# Greasy Strands, Charged Rim: Designing a Binder, Swap by Swap

How does a small protein hold a surface that is greasy in the middle and charged at the edges? Our target is a putative sensory transduction regulator from Micrococcales. At the site we care about, its strands offer small alanines, Ala48 and Ala49, close to Pro55 and the aromatic Trp57. Nearby sit Lys38, positively charged, and the acids Asp42, Asp43 and Asp44. A binder must satisfy both characters at once.

Target sequence: MKGLPLRRRAGEPEPSGPVPIPLTRARIAAFLDGEGYKHVMDDDGDLAASWNGNPFWIIVSGELEEVLQVRGRWATTAPVDARTSLLHVVNGWNRDRFWPKAYVREEGGRLALYGEWSTDLAHGVTDDQLARFVLTGLATTLQLFDHVAATLPPPDVPDAG

The binder is a 75-residue minibinder, and this is our first template.

Starting binder sequence: PTYDPNETPDERTDRLLTEEIAELKRQIFAILDNPDDQPLTPEERAEAEALLERVAAVKAALKAHRRAARRRAGR

This is the structural model for those sequences.
Amino acid sequence: MKGLPLRRRAGEPEPSGPVPIPLTRARIAAFLDGEGYKHVMDDDGDLAASWNGNPFWIIVSGELEEVLQVRGRWATTAPVDARTSLLHVVNGWNRDRFWPKAYVREEGGRLALYGEWSTDLAHGVTDDQLARFVLTGLATTLQLFDHVAATLPPPDVPDAG
Amino acid sequence: PTYDPNETPDERTDRLLTEEIAELKRQIFAILDNPDDQPLTPEERAEAEALLERVAAVKAALKAHRRAARRRAGR
Repeated sequence: MKGLPLRRRAGEPEPSGPVPIPLTRARIAAFLDGEGYKHVMDDDGDLAASWNGNPFWIIVSGELEEVLQVRGRWATTAPVDARTSLLHVVNGWNRDRFWPKAYVREEGGRLALYGEWSTDLAHGVTDDQLARFVLTGLATTLQLFDHVAATLPPPDVPDAG
Repeated sequence: PTYDPNETPDERTDRLLTEEIAELKRQIFAILDNPDDQPLTPEERAEAEALLERVAAVKAALKAHRRAARRRAGR
């Protein structure tokens, strides 16, 4: 006979709660599928998606594949002469907000804005925690983009303006 | 133009391949946009996967180009 299951006193509710297990790309993809979110795994092994025209990547990184990252790129780029204004807004954001970290990259002669939310999951993660982390990374990064859009001029403002 | 030659031929090839990758990725992300929480259709998935194969091919060409350009510069 196989071993007996753990016994509980009659009438006592069963303990419930998921056990943390290792982070994997398959678990992230399953979460996205469950939400009905469009995604593909790209050629770098990252899960690619988009919200409101903003590209997003959901990334497993770290030497032991223990780090979850949610990265978004603002759909709008800025001209390079807006660098000081954009960096001022970004610095204020990073000073005043927990998430995401915000940074600017020069790409193709224009400025791109990124938001990136990251966490160390070396001790595993439950499905509910994973869902919360991914949704937090998405939501806070979209809030960053809305904030910058409300603070900076429209994308086609002339240099002389 | 002759007044402002910013690129060698190797730099131009690098830029054009890099720009092709960026354009292919833009097309992929347009397919992936989530305005209504609906999964990809089979047609959309096939299109996105075909574009990803093209990205991989162009990345391989860029890598080979950069290797060859380094060998030319090493002479």

One caution: the structures here are predicted, and the binding outcomes are computed from them, not measured.

## Step 1: Phe29 to leucine, Lys59 to arginine

Leucine in place of Phe29, with arginine in place of Lys59, is predicted to weaken binding to the target by a large margin. In the template, Phe29 on the binder's first helix lies against target Ala48, Ala49, Pro55 and Trp57. Lys59, on the second helix, pairs with the acids Asp43 and Asp44. With both swaps, the model settles on no reliable placement. Losing the aromatic ring may matter, since arginine at least keeps the positive charge, but the pair is not separated. The template stays.

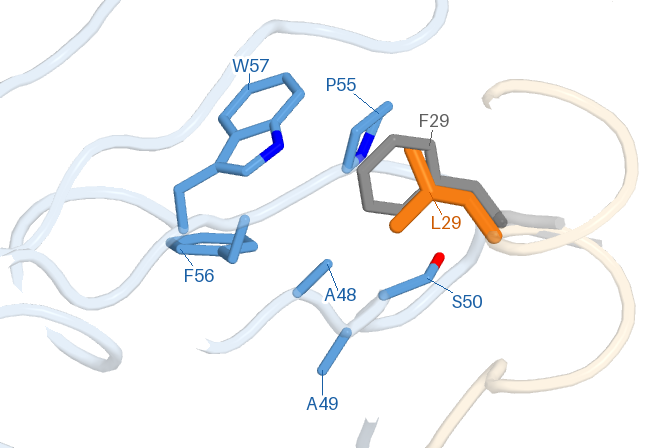
Close-up of leucine in place of Phe29, old side chain gray, new one orange, and target residues Ala48, Ala49, Ser50, Pro55, Phe56 and Trp57 blue. In every panel, a dashed line is a polar contact in that particular model; a bond that most other predictions lack is treated as absent in the text.

## Step 2: Thr18 to serine, Gln38 to glutamate

Set against the template, serine in place of Thr18 plus glutamate in place of Gln38 is predicted to match it, near enough. Thr18 has no steady target contact, and neither does serine. Loop residue Gln38 shares a backbone-to-backbone hydrogen bond with target Gly36; Glu38 only grazes Gly36 and Lys38. The contacts don't explain why losing that bond costs so little. The template is unchanged.

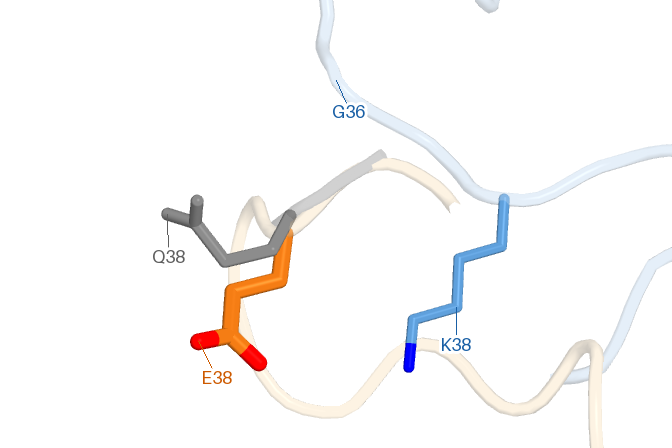
Close-up of glutamate in place of Gln38, with target residues Gly36 and Lys38.

## Step 3: Ile31 to alanine, Leu40 to aspartate

The computed verdict on alanine in place of Ile31 with aspartate in place of Leu40 is reduced binding. Ile31, on helix 1, brushes target Lys38, while Leu40, in the loop, rests firmly on it. Neither replacement has a dependable modelled position. Perhaps the smaller side chains cover less of the lysine, and aspartate's opposite charge doesn't make up for it. We keep the template.

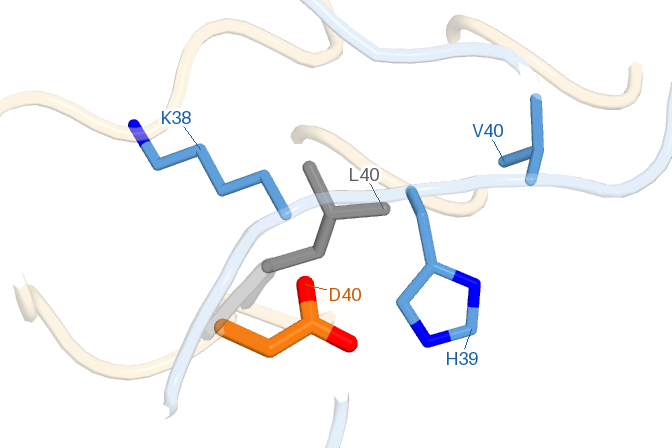
Close-up of aspartate in place of Leu40, laid onto the earlier design's pose, with target residues Lys38, His39 and Val40.

## Step 4: Asp33 to serine, Pro39 to glutamate

The binder carrying serine in place of Asp33 and glutamate in place of Pro39 is predicted to underperform the template. Loop residue Asp33 is busy: its side chain hydrogen-bonds to target Ser50 and to the backbone of Asn52 and Gly53, and its own backbone bonds to Lys38. Pro39 merely skims Gly36 and Lys38. After the swaps, neither residue can be placed with confidence. Serine is smaller, so it may reach fewer of those partners. The template holds.

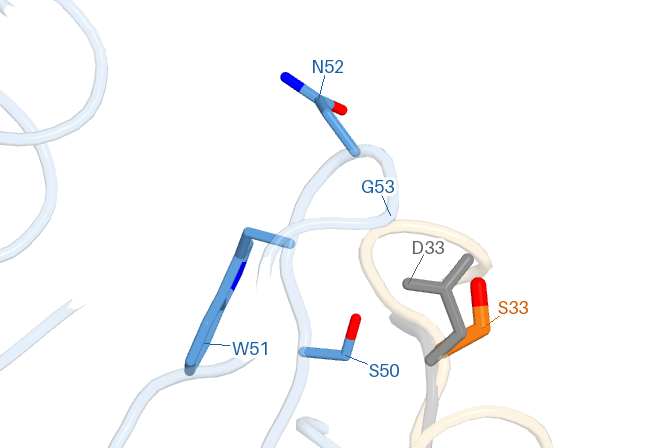
Close-up of serine in place of Asp33, with target residues Ser50, Trp51, Asn52 and Gly53.

## Step 5: Ala56 to methionine, Lys59 to arginine

Methionine in place of Ala56, together with arginine in place of Lys59, is a predicted loss for binding. Both positions are on helix 2. Ala56 only touches the edge of target Asp43, whereas Met56 lies against it. Arg59 keeps the salt bridge to Asp43 but drops the one to Asp44. A plausible reading is that an uncharged contact with an acid doesn't repay a lost charge pair. The template remains.

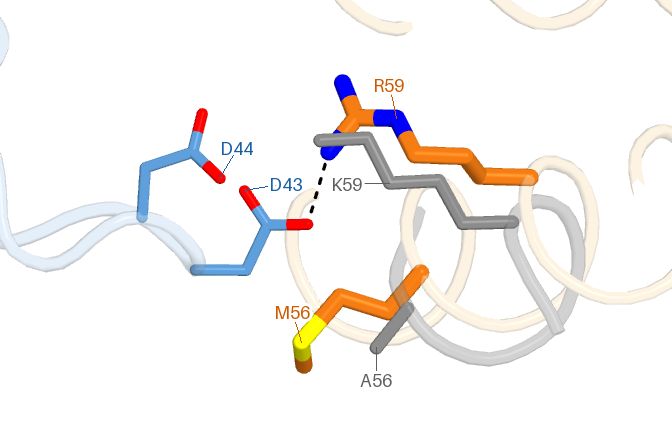
Close-up of arginine in place of Lys59 and methionine in place of Ala56, with target residues Asp43 and Asp44.

## Step 6: Ile31 to aspartate, Leu52 to lysine

Aspartate in place of Ile31 and lysine in place of Leu52 are together predicted to weaken binding to the target, and heavily. Leu52, on helix 2, nestles against target Val40 and Asp42; Ile31 still just brushes Lys38. The new pair has no trustworthy modelled contacts. Putting charge where two uncharged side chains sat may be the cost, even with acids near Lys52. The template stands.

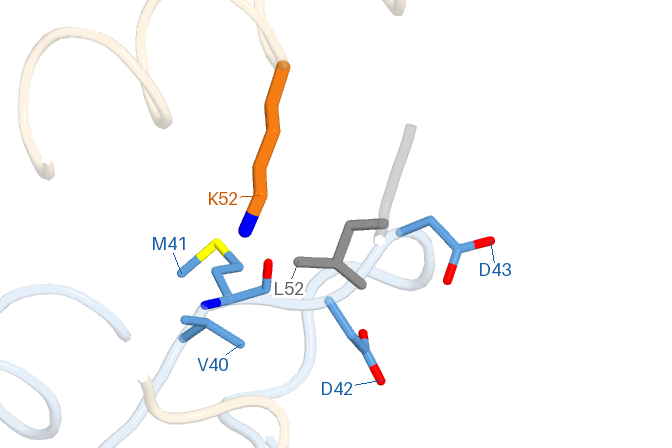
Close-up of lysine in place of Leu52, laid onto the earlier design's pose, with target residues Val40, Met41, Asp42 and Asp43.

## Step 7: Asp33 to asparagine

Against the template, asparagine in place of Asp33 is predicted to come out about level. Asn33 keeps the side-chain hydrogen bonds to target Ser50 and to the backbone of Asn52 and Gly53. It gives up its packing on Ser50 and its backbone bond to Lys38, while binder Asp36 gains a salt bridge with Lys38. Asparagine is polar and similar in size, so the negative charge seems dispensable here. The template doesn't move.

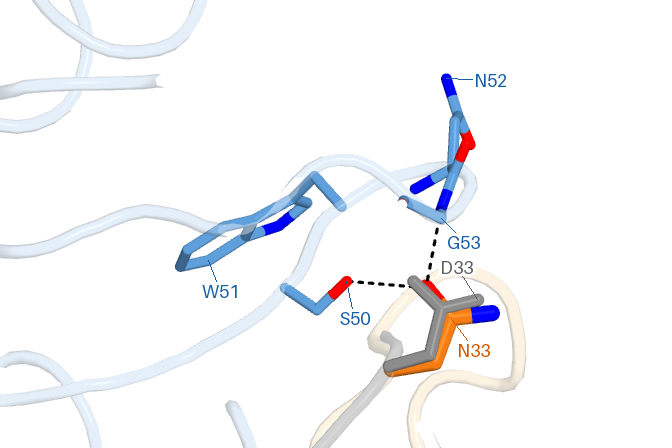
Close-up of asparagine in place of Asp33, with target residues Ser50, Trp51, Asn52 and Gly53.

## Step 8: Leu40 to methionine

The computed verdict on methionine in place of Leu40 is improved binding. Leu40 covers only target Lys38; Met40 covers Lys38, His39 and Val40. Elsewhere, binder Arg26 now packs on Ala160, and Glu44 forms a salt bridge with Lys38. Methionine's longer, still greasy chain probably helps it reach further. The template now carries Met40.

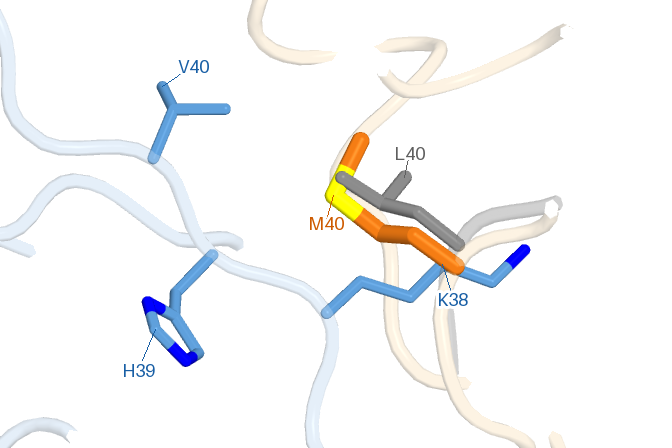
Close-up of methionine in place of Leu40, with target residues Lys38, His39 and Val40.

## Step 9: Phe29 to methionine, Ala48 to leucine

The binder with methionine in place of Phe29 and leucine in place of its own Ala48 is predicted to underperform the template. Met29 keeps all four partners: target Ala48, Ala49, Pro55 and Trp57. The binder's Ala48, on helix 2, grazes Val40, and Leu48 loses even that. Around them, Leu32 leaves target Ala48, Asn34 leaves Lys38 and Asp37 leaves Tyr37, though Asp33 regains its backbone bond to Lys38. Methionine has no aromatic ring, which may make the same contacts poorer. Met40 stays in; these swaps do not.

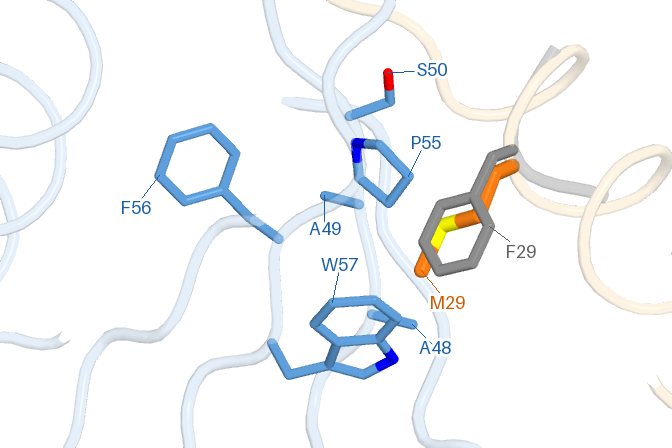
Close-up of methionine in place of Phe29, with target residues Ala48, Ala49, Ser50, Pro55, Phe56 and Trp57.

## Step 10: Gln38 to leucine

Leucine in place of Gln38 is a predicted loss for binding. Leu38 grazes target Gly36 and Lys38, just as glutamine does in this template. The only other change is that Arg26 lets go of Ala160. Perhaps leucine gives up polarity without finding a greasy partner, but the contacts explain little. The template stays.

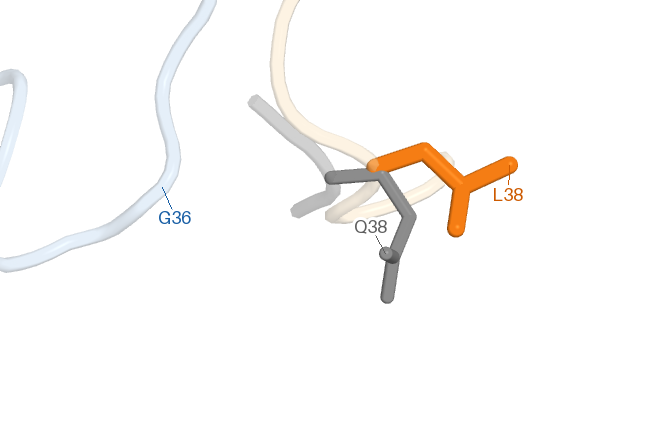
Close-up of leucine in place of Gln38, with target residue Gly36.

## Step 11: Phe29 to leucine, Arg45 to tyrosine

Leucine in place of Phe29, now alongside tyrosine in place of Arg45, is predicted to weaken binding to the target severely. Phe29 has its usual greasy partners, and the side chain of Arg45, on helix 2, hydrogen-bonds to the backbone of target His39. Neither newcomer finds a reliable place in the model. The missing ring is again a suspect, though Arg45 changes too. The template is kept.

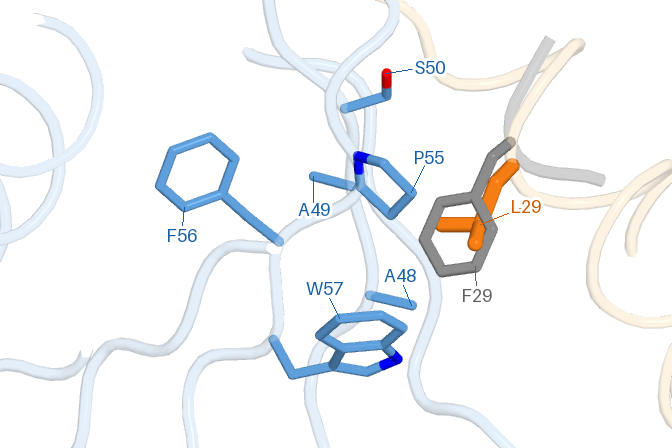
Close-up of leucine in place of Phe29, with target residues Ala48, Ala49, Ser50, Pro55, Phe56 and Trp57.

## Step 12: Asp33 to glutamate, Ala64 to valine

Against the template, glutamate in place of Asp33 with valine in place of Ala64 is predicted to outperform it. Glu33 keeps the hydrogen bonds to target Ser50 and to the backbone of Asn52 and Gly53, and shifts its packing from Ser50 to Trp51 and Asn52. Position 64, on helix 2, has no steady target contact either way. Asp37 loses Tyr37. The likely benefit is glutamate's extra length with the same charge, though valine's share is unknown. Both swaps join the template.

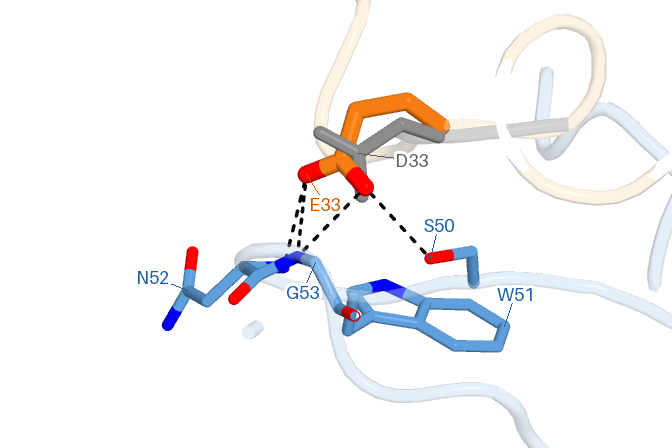
Close-up of glutamate in place of Asp33, with target residues Ser50, Trp51, Asn52 and Gly53.

## Step 13: Ile28 to tryptophan, Phe29 to methionine

The computed verdict on tryptophan in place of Ile28 plus methionine in place of Phe29 is reduced binding. Ile28, on helix 1, barely meets target Val40. Trp28 takes over Phe29's old partners, Ala48, Ala49, Pro55 and Trp57, while Met29 moves to Ser50 and Pro55. Leu32 trades target Ala48 for Lys38. An aromatic ring one position along seems a poor substitute, perhaps because tryptophan is bulkier. The template stays put.

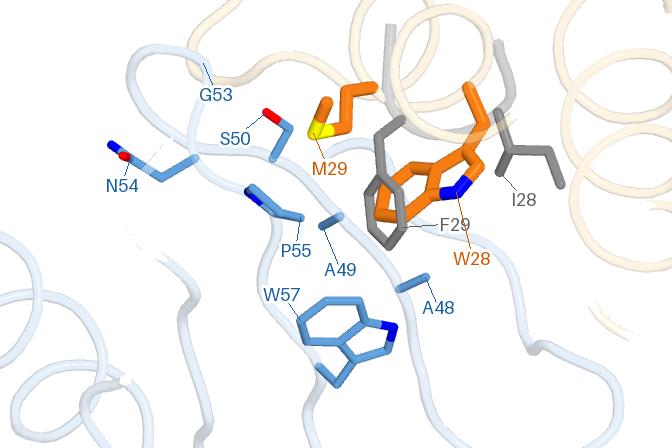
Close-up of methionine in place of Phe29 and tryptophan in place of Ile28, with target residues Ala48, Ala49, Ser50, Gly53, Asn54, Pro55 and Trp57.

## Step 14: Leu32 to glycine, Glu44 to aspartate

The binder carrying glycine in place of Leu32 and aspartate in place of Glu44 is predicted to fall far short of the template. Loop residue Leu32 packs on target His39, Val40, Ala48 and Ala49, and pairs backbone to backbone with Ser50. Gly32 keeps only the backbone pairing. Asp44 grazes Lys38 where Glu44 made a salt bridge, and Glu33 loses its bond to Ser50. Glycine has no side chain to cover the strands, and the shorter acid may not reach the lysine. The template is retained.

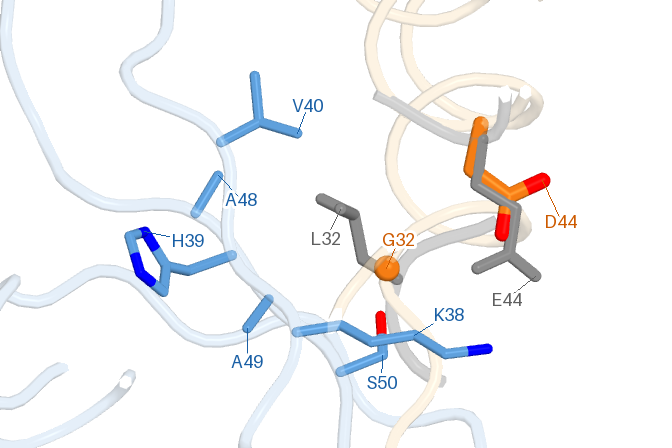
Close-up of glycine in place of Leu32 and aspartate in place of Glu44, with target residues Lys38, His39, Val40, Ala48, Ala49 and Ser50.

## Step 15: Leu32 to threonine, Leu52 to asparagine

Threonine in place of Leu32 with asparagine in place of Leu52 is a predicted gain for binding. Thr32 keeps the backbone pairing with target Ser50 and packs on Lys38, His39, Val40 and Ala49. Asn52 leaves Val40 but stays on Asp42, and its side chain hydrogen-bonds to the backbone of Met41. Nearby, Phe29 adds Ser50, the binder's Ala48 settles on Val40, and Glu33 leaves Trp51. Small polar side chains may suit these mixed surroundings, though the two swaps share the credit. Both enter the template.

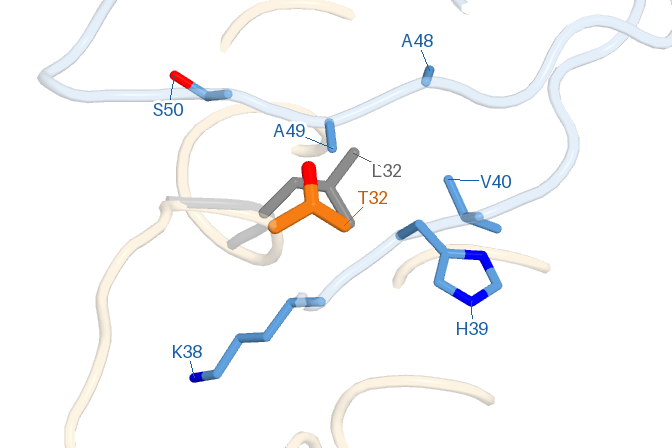
Close-up of threonine in place of Leu32, with target residues Lys38, His39, Val40, Ala48, Ala49 and Ser50.

## Step 16: Ile31 to leucine, Thr32 to asparagine

Leucine in place of Ile31 and asparagine in place of Thr32 are together predicted to weaken binding to the target by a wide margin. Leu31 brushes Lys38 as isoleucine does. Asn32 keeps every contact of Thr32 and even adds a side-chain hydrogen bond to the backbone of target His39. Glu33, however, loses its bond to Ser50. That loss may contribute, but the contacts don't account for so large a drop. The template stays as it was.

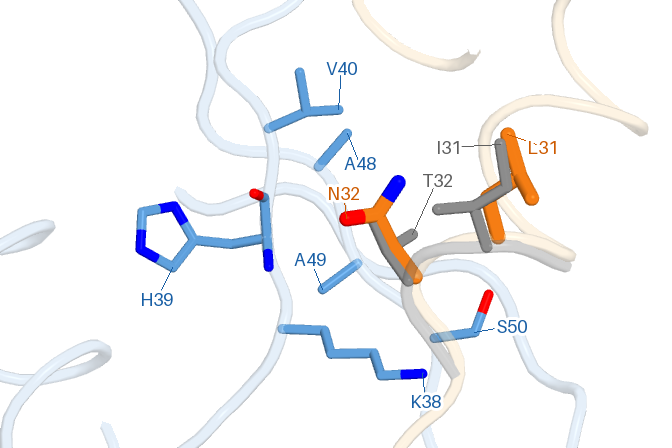
Close-up of asparagine in place of Thr32 and leucine in place of Ile31, with target residues Lys38, His39, Val40, Ala48, Ala49 and Ser50.

## The binder we end with

The overall best is the template from step 15, with Thr32, Glu33, Met40, Asn52 and Val64. It is predicted to bind far better than the starting design.

Final binder sequence: PTYDPNETPDERTDRLLTEEIAELKRQIFAITENPDDQPMTPEERAEAEALNERVAAVKAALKVHRRAARRRAGR

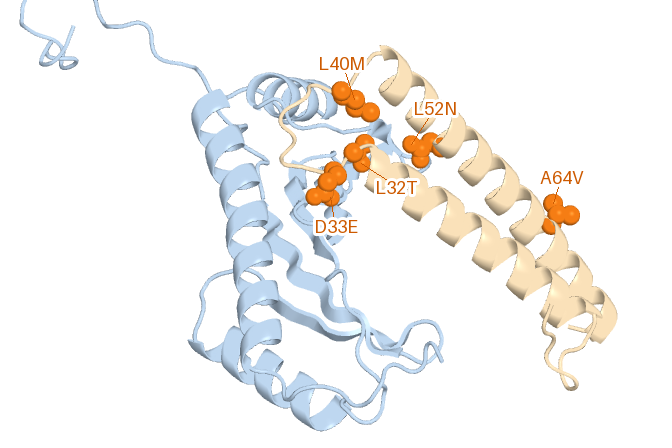
The whole final complex, target pale blue and binder pale orange, with the side chains that differ from the start as orange spheres.

## What this target wants from a binder

The predictions favor an aromatic anchor at position 29, against target Ala48, Ala49, Pro55 and Trp57. Leucine and methionine there lose every time, though always with a partner swap. At 32, they favor threonine's small side chain beside the backbone pairing with Ser50; glycine and asparagine fare badly, again in pairs.

Position 33 wants a polar side chain long enough for Ser50, Asn52 and Gly53. Glutamate looks best, asparagine is tolerated, and serine is doubtful. At 40, methionine over Lys38 is the clearest gain, because it was tested alone. Position 52 appears to accept asparagine near Met41 and Asp42, but lysine is a risk.

Around the rim, match charges: Glu44 toward Lys38, and Lys59 toward Asp43 and Asp44. Arg45 is worth keeping for its bond to His39. Avoid leucine at 38, and don't trust a contact count alone: asparagine at 32 gains a bond, and its design is still predicted to bind far worse.